# A nanobody against the C-terminal domain of Spo0A

The starting design was a 124-residue nanobody (VHH) that sat against a mostly helical surface, touching it chiefly through the CDR2 and CDR3 loops. Its target was the C-terminal region of sporulation initiation factor Spo0A, from an unclassified member of the Caudoviricetes.

Target sequence: MNNRDEIKQELIGLGFNVNSKGIAYFIDAIEYIKENTLEWETMTIYEFIAKKHNSTISRVERTMRFAIEPAIKNIQEKYRYYYKINTSKFLNLIRIQMI

Starting design: QVQLQESGGGLVQAGESLRLSCAASGGRISNYAVGWFRQAPGKEREFVASIKSFGLPTYAMDFVKGRFTISRDNSKNTLYLQMNSLKPEDTAVYYCAAGRLLSRVRRPSEYDYWGQGTQVTVSS

Backbone model:
């Protein structure tokens, strides 16, 4: 029983800004991961989001990179993962939970 | 410290459905990997299904896929297991458990908190 609102609330709880365009991109990315259990690269997710939002891969990457910044400390604490966090690593931490 | 309480077990006939509930208190289940295990008489406790952050589920290999659905309601701090098309082989005590998000979800030793269990009995 997962929906976009539940994903959004969890992201807000980690420190994502509710009004940022980037939170919507992370919601899309997490939905993509849930529906695509096969191996994927972060670039594929950026391409999916860019197509969905009529944007470019570069703009999606930058938007997500800025959006995750206020959440990094909370991500590290929640997952007890105390290394550098970027968009790719965060999405991979989510994917690992499926294995 | 999280406390877990299962409910919804009982006696049913093969082919019927049951929904198990696991109410949590003392902590938020969204901060844990939460899951279901089962133990038949004379057997080891085995993994059934788990759910982690963002509602991501993992199921025991093939024997429960398609018949069982794990879910949770974060507002009610409750984990569920919908069990359809039940078979006598599903007869067991079912346990709810909670552990760290990055742990190996299939291993009982990775879970720190456990409920007392609820009996499910499926007659032929």
């Amino acid at each position: 029983m997962n929906n976009r609102d539940e994903i959004k609330q969890e992201l807000i709880g980690l420190g994502f800004n509710v009004n940022s365009k980037g939170i919507a991109y992370f919601i899309d990315a997490i939905e993509y991961i849930k529906e695509n259990t096969l191996e994927w690269e972060t670039m594929t997710i950026y391409e999916f989001i860019a197509k969905k939002h009529n944007s470019t891969i570069s703009r999606v990457e930058r938007t997500m990179r800025f959006a995750i910044e206020p959440a990094i400390k909370n991500i590290q604490e929640k997952y007890r993962y105390y290394y550098k966090i970027n968009t790719s690593k965060f999405l991979n931490l989510i994917r690992i939970q499926m294995i | 410290q999280v406390q877990l309480q299962e409910s919804g077990g009982g006696l049913v006939q093969a082919g019927e459905s049951l929904r198990l509930s696991c109410a949590a208190s003392g902590g938020r289940i969204s901060n844990y990997a939460v899951g279901w295990f089962r133990q038949a008489p004379g057997k080891e406790r085995e993994f059934v299904a788990s759910i982690k952050s963002f509602g991501l589920p993992t199921y025991a290999m093939d024997f429960v896929k398609g018949r069982f659905t794990i879910s949770r309601d974060n507002s009610k701090n409750t984990l569920y297991l919908q069990m359809n098309s039940l078979k006598p082989e599903d007869t067991a005590v079912y346990y709810c458990a909670a552990g760290r998000l990055l742990s190996r979800v299939r291993r009982p030793s990775e879970y720190d908190y456990w409920g007392q269990g609820t009996q499910v009995t499926v007659s032929s």

Every structure and binding effect described here was computed, not measured. Numbering runs sequentially along each chain and follows no antibody scheme.

In CDR2, Phe54 nestled among target Ile7, Glu10, Leu11, Ile30, Phe90 and Ile94, while its backbone hydrogen-bonded to target Glu10 and Lys34. Binder Lys52, Ser53 and Leu56 made contacts alongside it. In CDR3, Leu101 and Leu102 lay against target Tyr79, and Arg100 sat close to the like charge of target Arg80. Framework Arg72 formed a salt bridge with target Glu10.

Each trial made substitutions in the best binder so far, called the reference, and was compared with it.

## CDR2 and its flanking loops

Trial 1 grafted Ser30Trp, Ser53Tyr and Phe54Thr onto the starting design, which loosened its predicted grip. Binder Ser53 had hydrogen-bonded to target Tyr79 and Gln97, while Ser30 had only brushed target Glu10 and Lys78. The variant could not be placed with confidence, so its contacts were unknown. Trading the Phe54 ring for a small polar group may have cost hydrophobic packing, although the bulky newcomers could also have interfered.

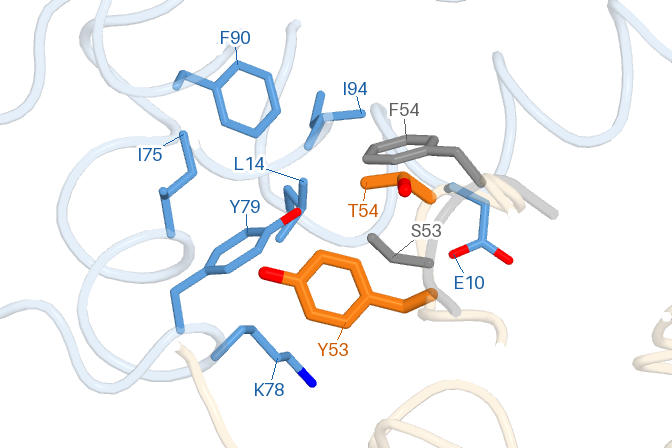
Phe54Thr and Ser53Tyr, with old side chains in gray, new ones in orange, and target residues including Glu10, Tyr79 and Phe90 in blue. Each close-up shows one of several predicted models, with close polar atoms joined by dashes; the text follows the consensus of the predictions, so the two can differ.

In trial 2, the Ser30Lys and Lys52Arg substitutions seemed to hurt predicted binding. Binder Lys52 had rested against target Gln97, and no reliable pose emerged to show what arginine did there. A lysine near target Lys78 might have been repelled, or arginine's broader tip might have fitted poorly.

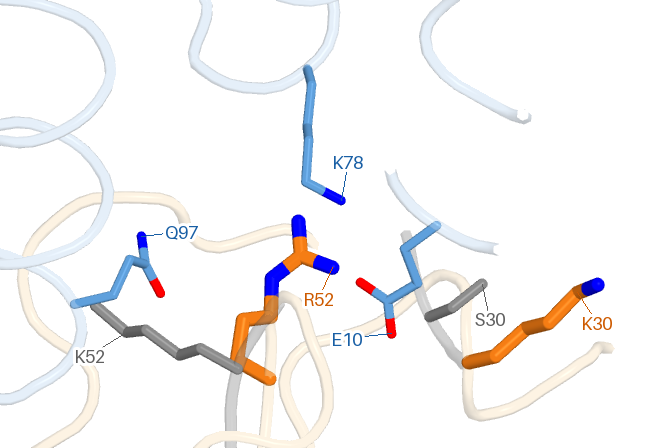
Lys52Arg and Ser30Lys with target Glu10, Lys78 and Gln97.

Trial 3 combined Ser53Ala, Leu56Met and Leu101Phe, which hindered modelled binding. Binder Leu56 had touched target Lys34, Ile94 and Met98, and Leu101 had lain against target Lys78 and Tyr79. The new arrangement was uncertain. Alanine lacked the hydrogen-bonding hydroxyl of Ser53, a plausible cost that could not be separated from the reshaping of the two leucines.

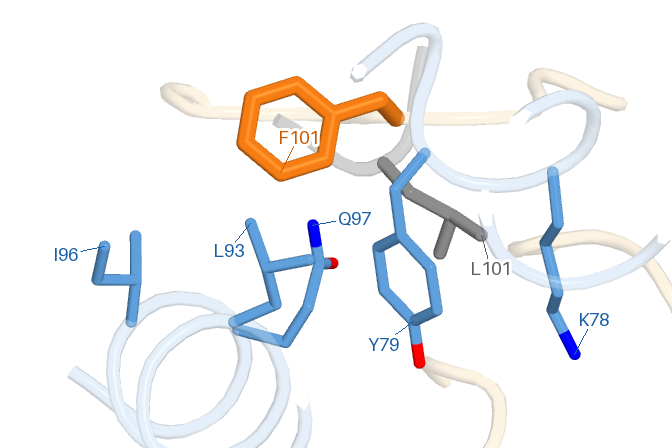
Leu101Phe with target Lys78, Tyr79, Leu93, Ile96 and Gln97.

For the Ser30His, Gly55Pro and Leu102Ile variant of trial 4, computed binding strength was lower than for the reference. Binder Gly55 had grazed target Glu10 and Lys34, and Leu102 had met target Tyr79 and Leu93. No dependable pose was found. Proline restricts the backbone far more than glycine does, so it may have distorted the loop carrying Phe54.

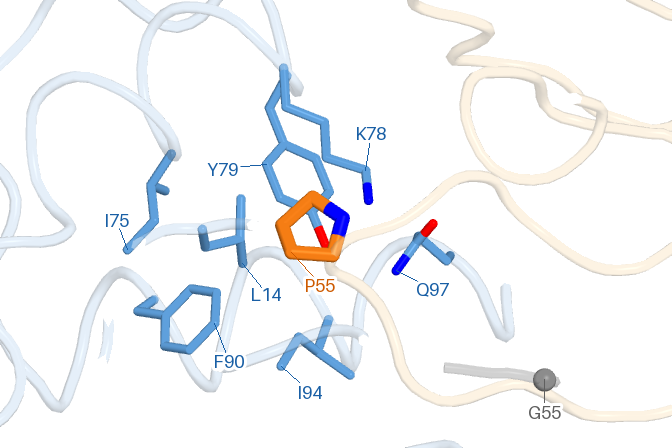
Gly55Pro, overlaid on the reference pose, with target residues including Tyr79, Phe90 and Ile94.

## Binder positions 53 and 54 against the target helices

With Phe54Tyr and Leu101Asn in trial 5, predicted affinity decreased. Both original side chains had packed against the target, and neither replacement could be located reliably. Tyrosine may have brought a hydroxyl into the largely nonpolar pocket around Phe54, while asparagine offered less hydrophobic surface to target Tyr79.

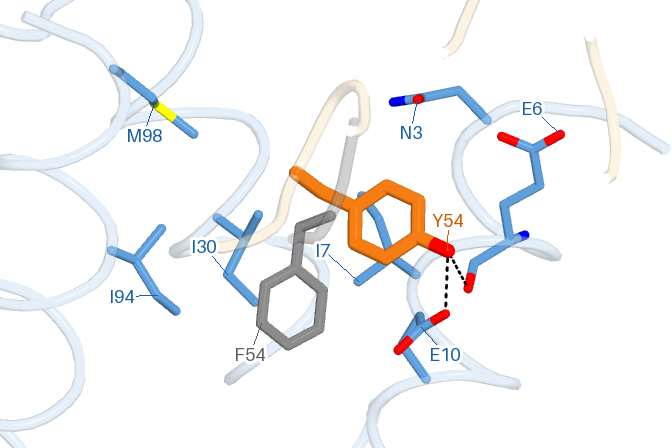
Phe54Tyr with target residues including Ile7, Glu10, Ile30 and Ile94.

Adding Ser53Val and Arg106Val in trial 6 weakened the modelled hold on the target. Binder Arg106 had made no lasting contact, so suspicion fell on position 53, where a valine side chain could not hydrogen-bond to target Tyr79 or Gln97. With two substitutions and no trustworthy pose, this remained an inference.

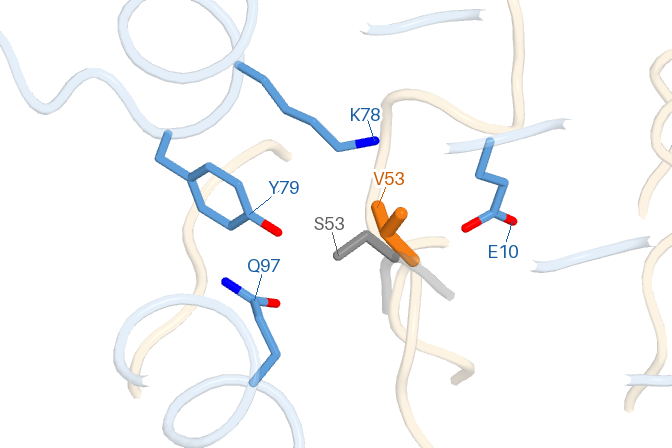
Ser53Val with target Glu10, Lys78, Tyr79 and Gln97.

The Ser30Asp and Phe54Val pair in trial 7 appeared to harm predicted binding. The variant's placement was unresolved. Valine was hydrophobic but perhaps too short to fill the space of the ring, and aspartate may have brought a negative charge too near target Glu10.

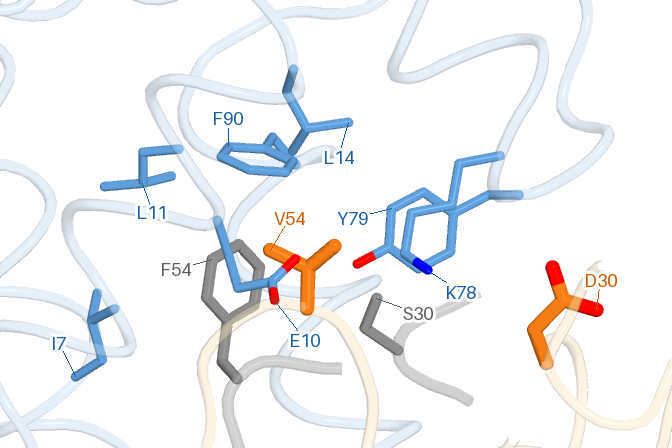
Phe54Val and Ser30Asp with target residues including Ile7, Glu10, Leu11 and Phe90.

## Around target Arg80 and Met98

In trial 8, Asn31Arg, Ser53Lys and Arg100Glu together hindered computed binding. Glutamate should in principle have suited target Arg80 better than arginine did. However, the variant also lost the compact Ser53 and put a positive charge at binder position 31, which had lightly touched target Lys78. No clear pose distinguished these effects.

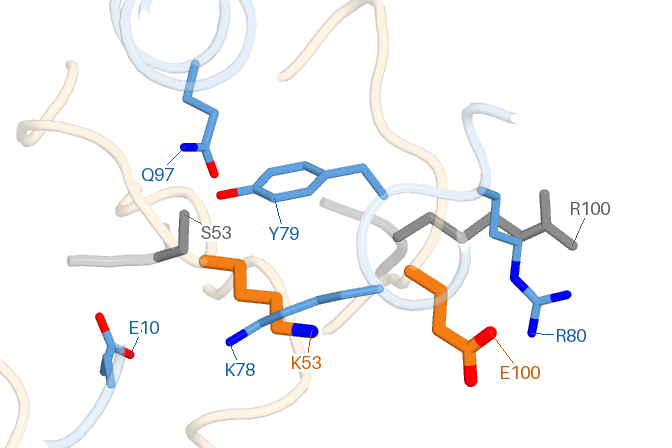
Ser53Lys and Arg100Glu, overlaid on the reference pose, with target residues including Tyr79, Arg80 and Gln97.

Trial 9 introduced Ser30Thr, Leu56Phe and Asp112Glu, and predicted binding strength was far higher than for the reference. Binder Thr30 now packed against target Glu10 and made a backbone hydrogen bond to target Lys78. Phe56 kept the leucine's contacts with target Lys34 and Met98, and met target Ile30 in place of Ile94. Binder Glu112 formed a salt bridge with target Arg80, whereas aspartate had found no steady partner.

The broader ring and the longer acidic side chain probably reached surfaces more fully than their predecessors, although no single substitution could claim the gain. All three were carried forward in the new reference.

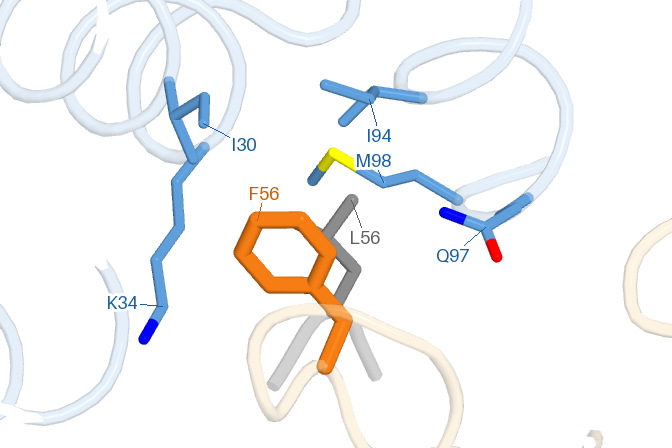
Leu56Phe with target Ile30, Lys34, Ile94, Gln97 and Met98.

With Phe54Tyr and the reversion Glu112Asp in trial 10, expected affinity fell sharply. The variant had no convincing pose. Shortening binder residue 112 may have broken the bridge to target Arg80, and the hydroxyl may again have suited the pocket poorly. Both Tyr54 variants had lost ground, but each carried another substitution.

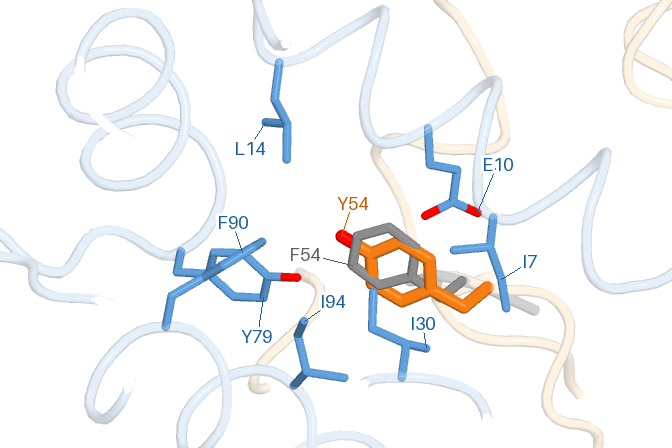
Phe54Tyr with target residues including Ile7, Ile30, Phe90 and Ile94.

Grafting Thr58Ile and Arg100Asn onto the reference in trial 11 improved its predicted grip. Binder Thr58 had made no stable contact, whereas Ile58 lay against target Met98 and Ile99, extending the hydrophobic interface. Asn100 still touched target Arg80, but without a positive charge. Elsewhere, binder Ser53 settled against target Tyr79 and Gln97, and the hydrogen bond from Lys52 moved from the backbone of target Gln97 to that of Ile96. Either substitution could have driven the gain, and both entered the reference.

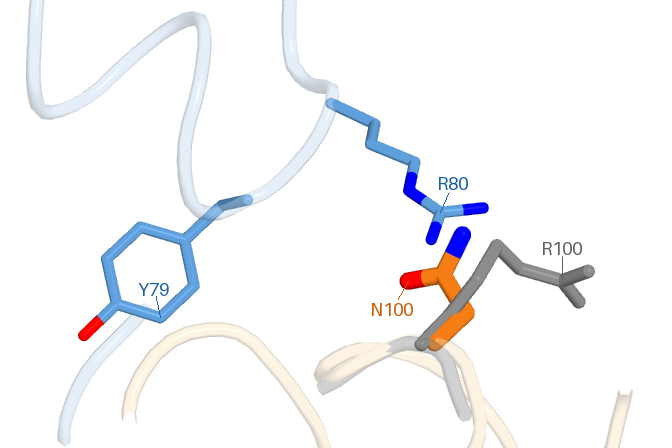
Arg100Asn with target Tyr79 and Arg80.

## Binder position 56 and the surrounding loops

In trial 12, Phe56Leu and Pro108Ala seemed to hurt modelled binding badly. In the reference, Phe56 spanned target Lys34, Ile94, Gln97 and Met98, but leucine retained only Lys34. Binder position 108 had no steady contact before or after. Binder Ser53 traded target Tyr79 for hydrogen bonds to Glu10 and Lys78, and Lys52 lost its bond to target Ile96, suggesting that CDR2 had shifted.

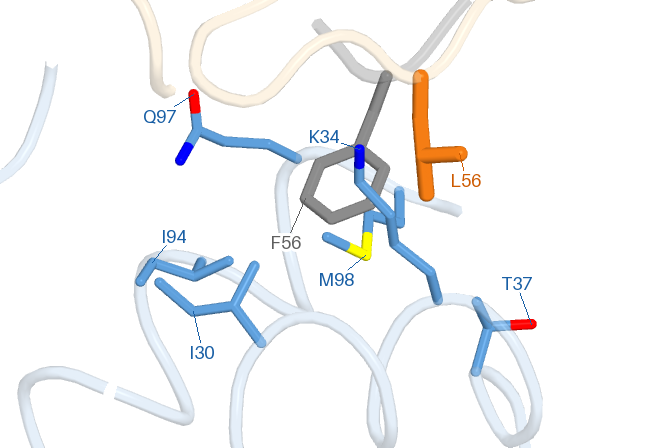
Phe56Leu with target residues including Lys34, Ile94, Gln97 and Met98.

Trial 13 made Ile29Leu and Pro57Gly, which were roughly neutral for predicted binding. Neither position held a lasting contact in either form. Binder Thr30 and Asn31 gained packing against target Glu10 and Lys78, respectively, while Ser53 lost target Tyr79 and the Lys52 hydrogen bond returned to target Gln97. These shifts may have balanced out, and the reference was retained.

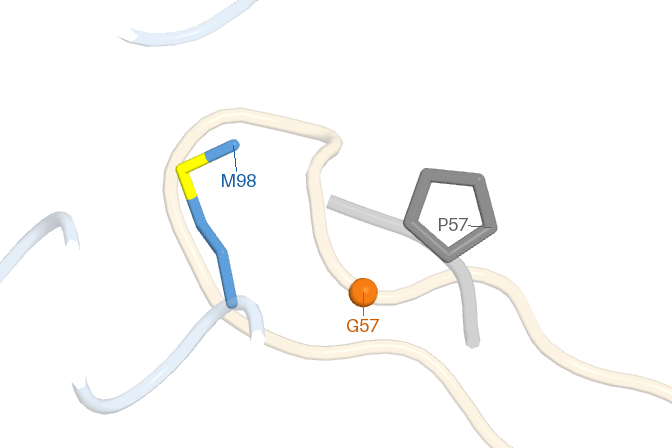
Pro57Gly with target Met98.

For trial 14, with Phe56Leu, Ser103Arg and Pro108Ala, computed binding strength was about level with the reference. Binder Leu56 only grazed target Lys34, Ser53 again lost target Tyr79, and neither Arg103 nor Ala108 engaged the target steadily. Ser103Arg was the sole difference from trial 12, yet the contacts did not explain the recovery. Losing the ring at position 56 was therefore not always costly. The reference stayed in place.

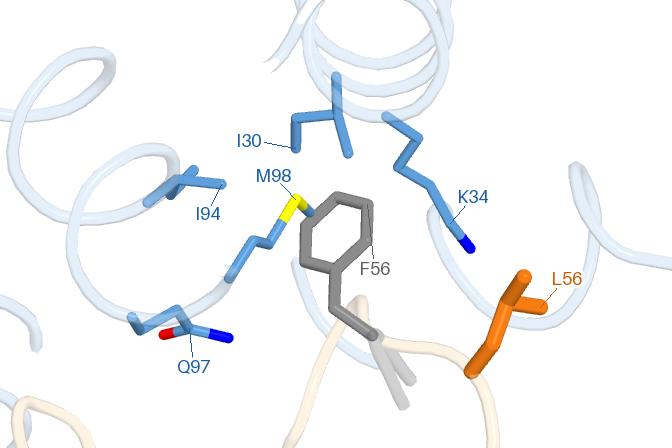
Phe56Leu with target Ile30, Lys34, Ile94, Gln97 and Met98.

With Ser53Leu, Phe54Leu and Phe56Leu in trial 15, predicted affinity dropped steeply. The serine hydroxyl and both aromatic rings disappeared together, and the binder could no longer be positioned reliably. Hydrophobicity alone was apparently insufficient, and shape or hydrogen bonding probably mattered too.

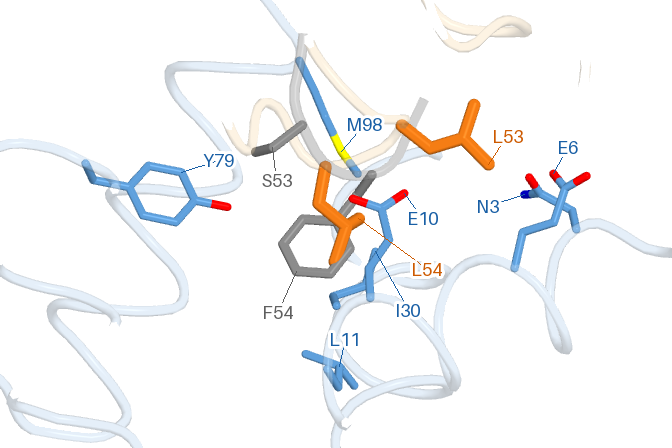
Phe54Leu and Ser53Leu with target residues including Glu10, Leu11, Ile30 and Tyr79.

Putting Arg28Thr and Phe56Leu into the reference in trial 16 greatly loosened its modelled grip. Binder position 28 made no steady contact with either side chain, while Leu56 again kept only target Lys34. Binder Ser53 also lost its packing against target Tyr79 and Gln97. The resemblance to trial 12 suggested that the ring usually helped to seat CDR2, with trial 14 showing that the cost of its loss could depend on the remaining sequence.

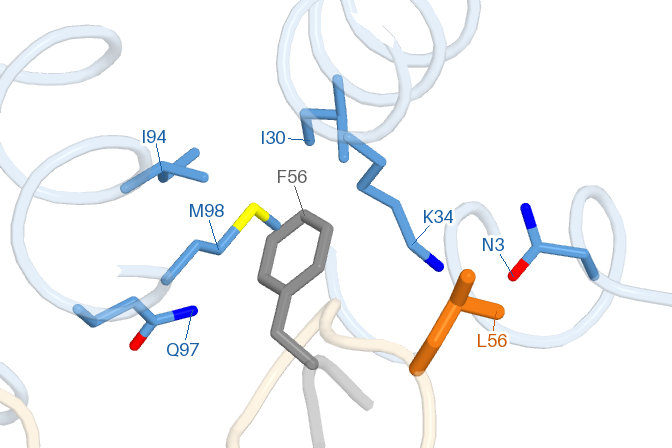
Phe56Leu with target residues including Ile30, Lys34, Ile94 and Met98.

## The whole interface

The best design came from trial 11 and carried Ser30Thr, Leu56Phe, Thr58Ile, Arg100Asn and Asp112Glu. It was predicted to bind far better than the starting design, with moderate confidence in the modelled interface.

Final design: QVQLQESGGGLVQAGESLRLSCAASGGRITNYAVGWFRQAPGKEREFVASIKSFGFPIYAMDFVKGRFTISRDNSKNTLYLQMNSLKPEDTAVYYCAAGNLLSRVRRPSEYEYWGQGTQVTVSS

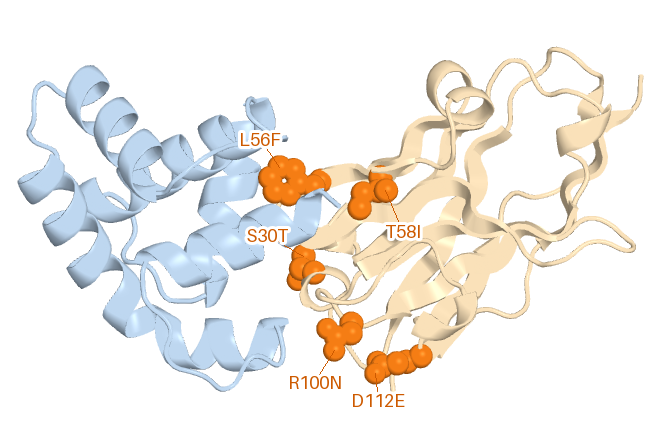
The final complex, with the target in pale blue, the binder in pale orange and side chains that differ from the start as orange spheres.

The predictions favored an interface built around CDR2. Binder Phe54 filled the pocket among the target helices, Phe56 covered the patch around target Ile94 and Met98, and hydrophobic Ile58 reached target Met98 and Ile99. Small, polar Ser53 bonded to target Tyr79 and Gln97, supported by binder Lys52, Leu101 and Leu102. Charges were complementary, with binder Arg72 facing target Glu10, and binder Glu112 and neutral Asn100 meeting target Arg80.

The predictions argued against replacing binder Ser53 or Phe54, since every variant that did so fared worse, and usually against shrinking Phe56 to leucine. Because the substitutions came in groups, the support was strongest for the combination: aromatic rings on the hydrophobic surface, a small hydrogen-bonding side chain beside them, and an acid long enough to reach target Arg80.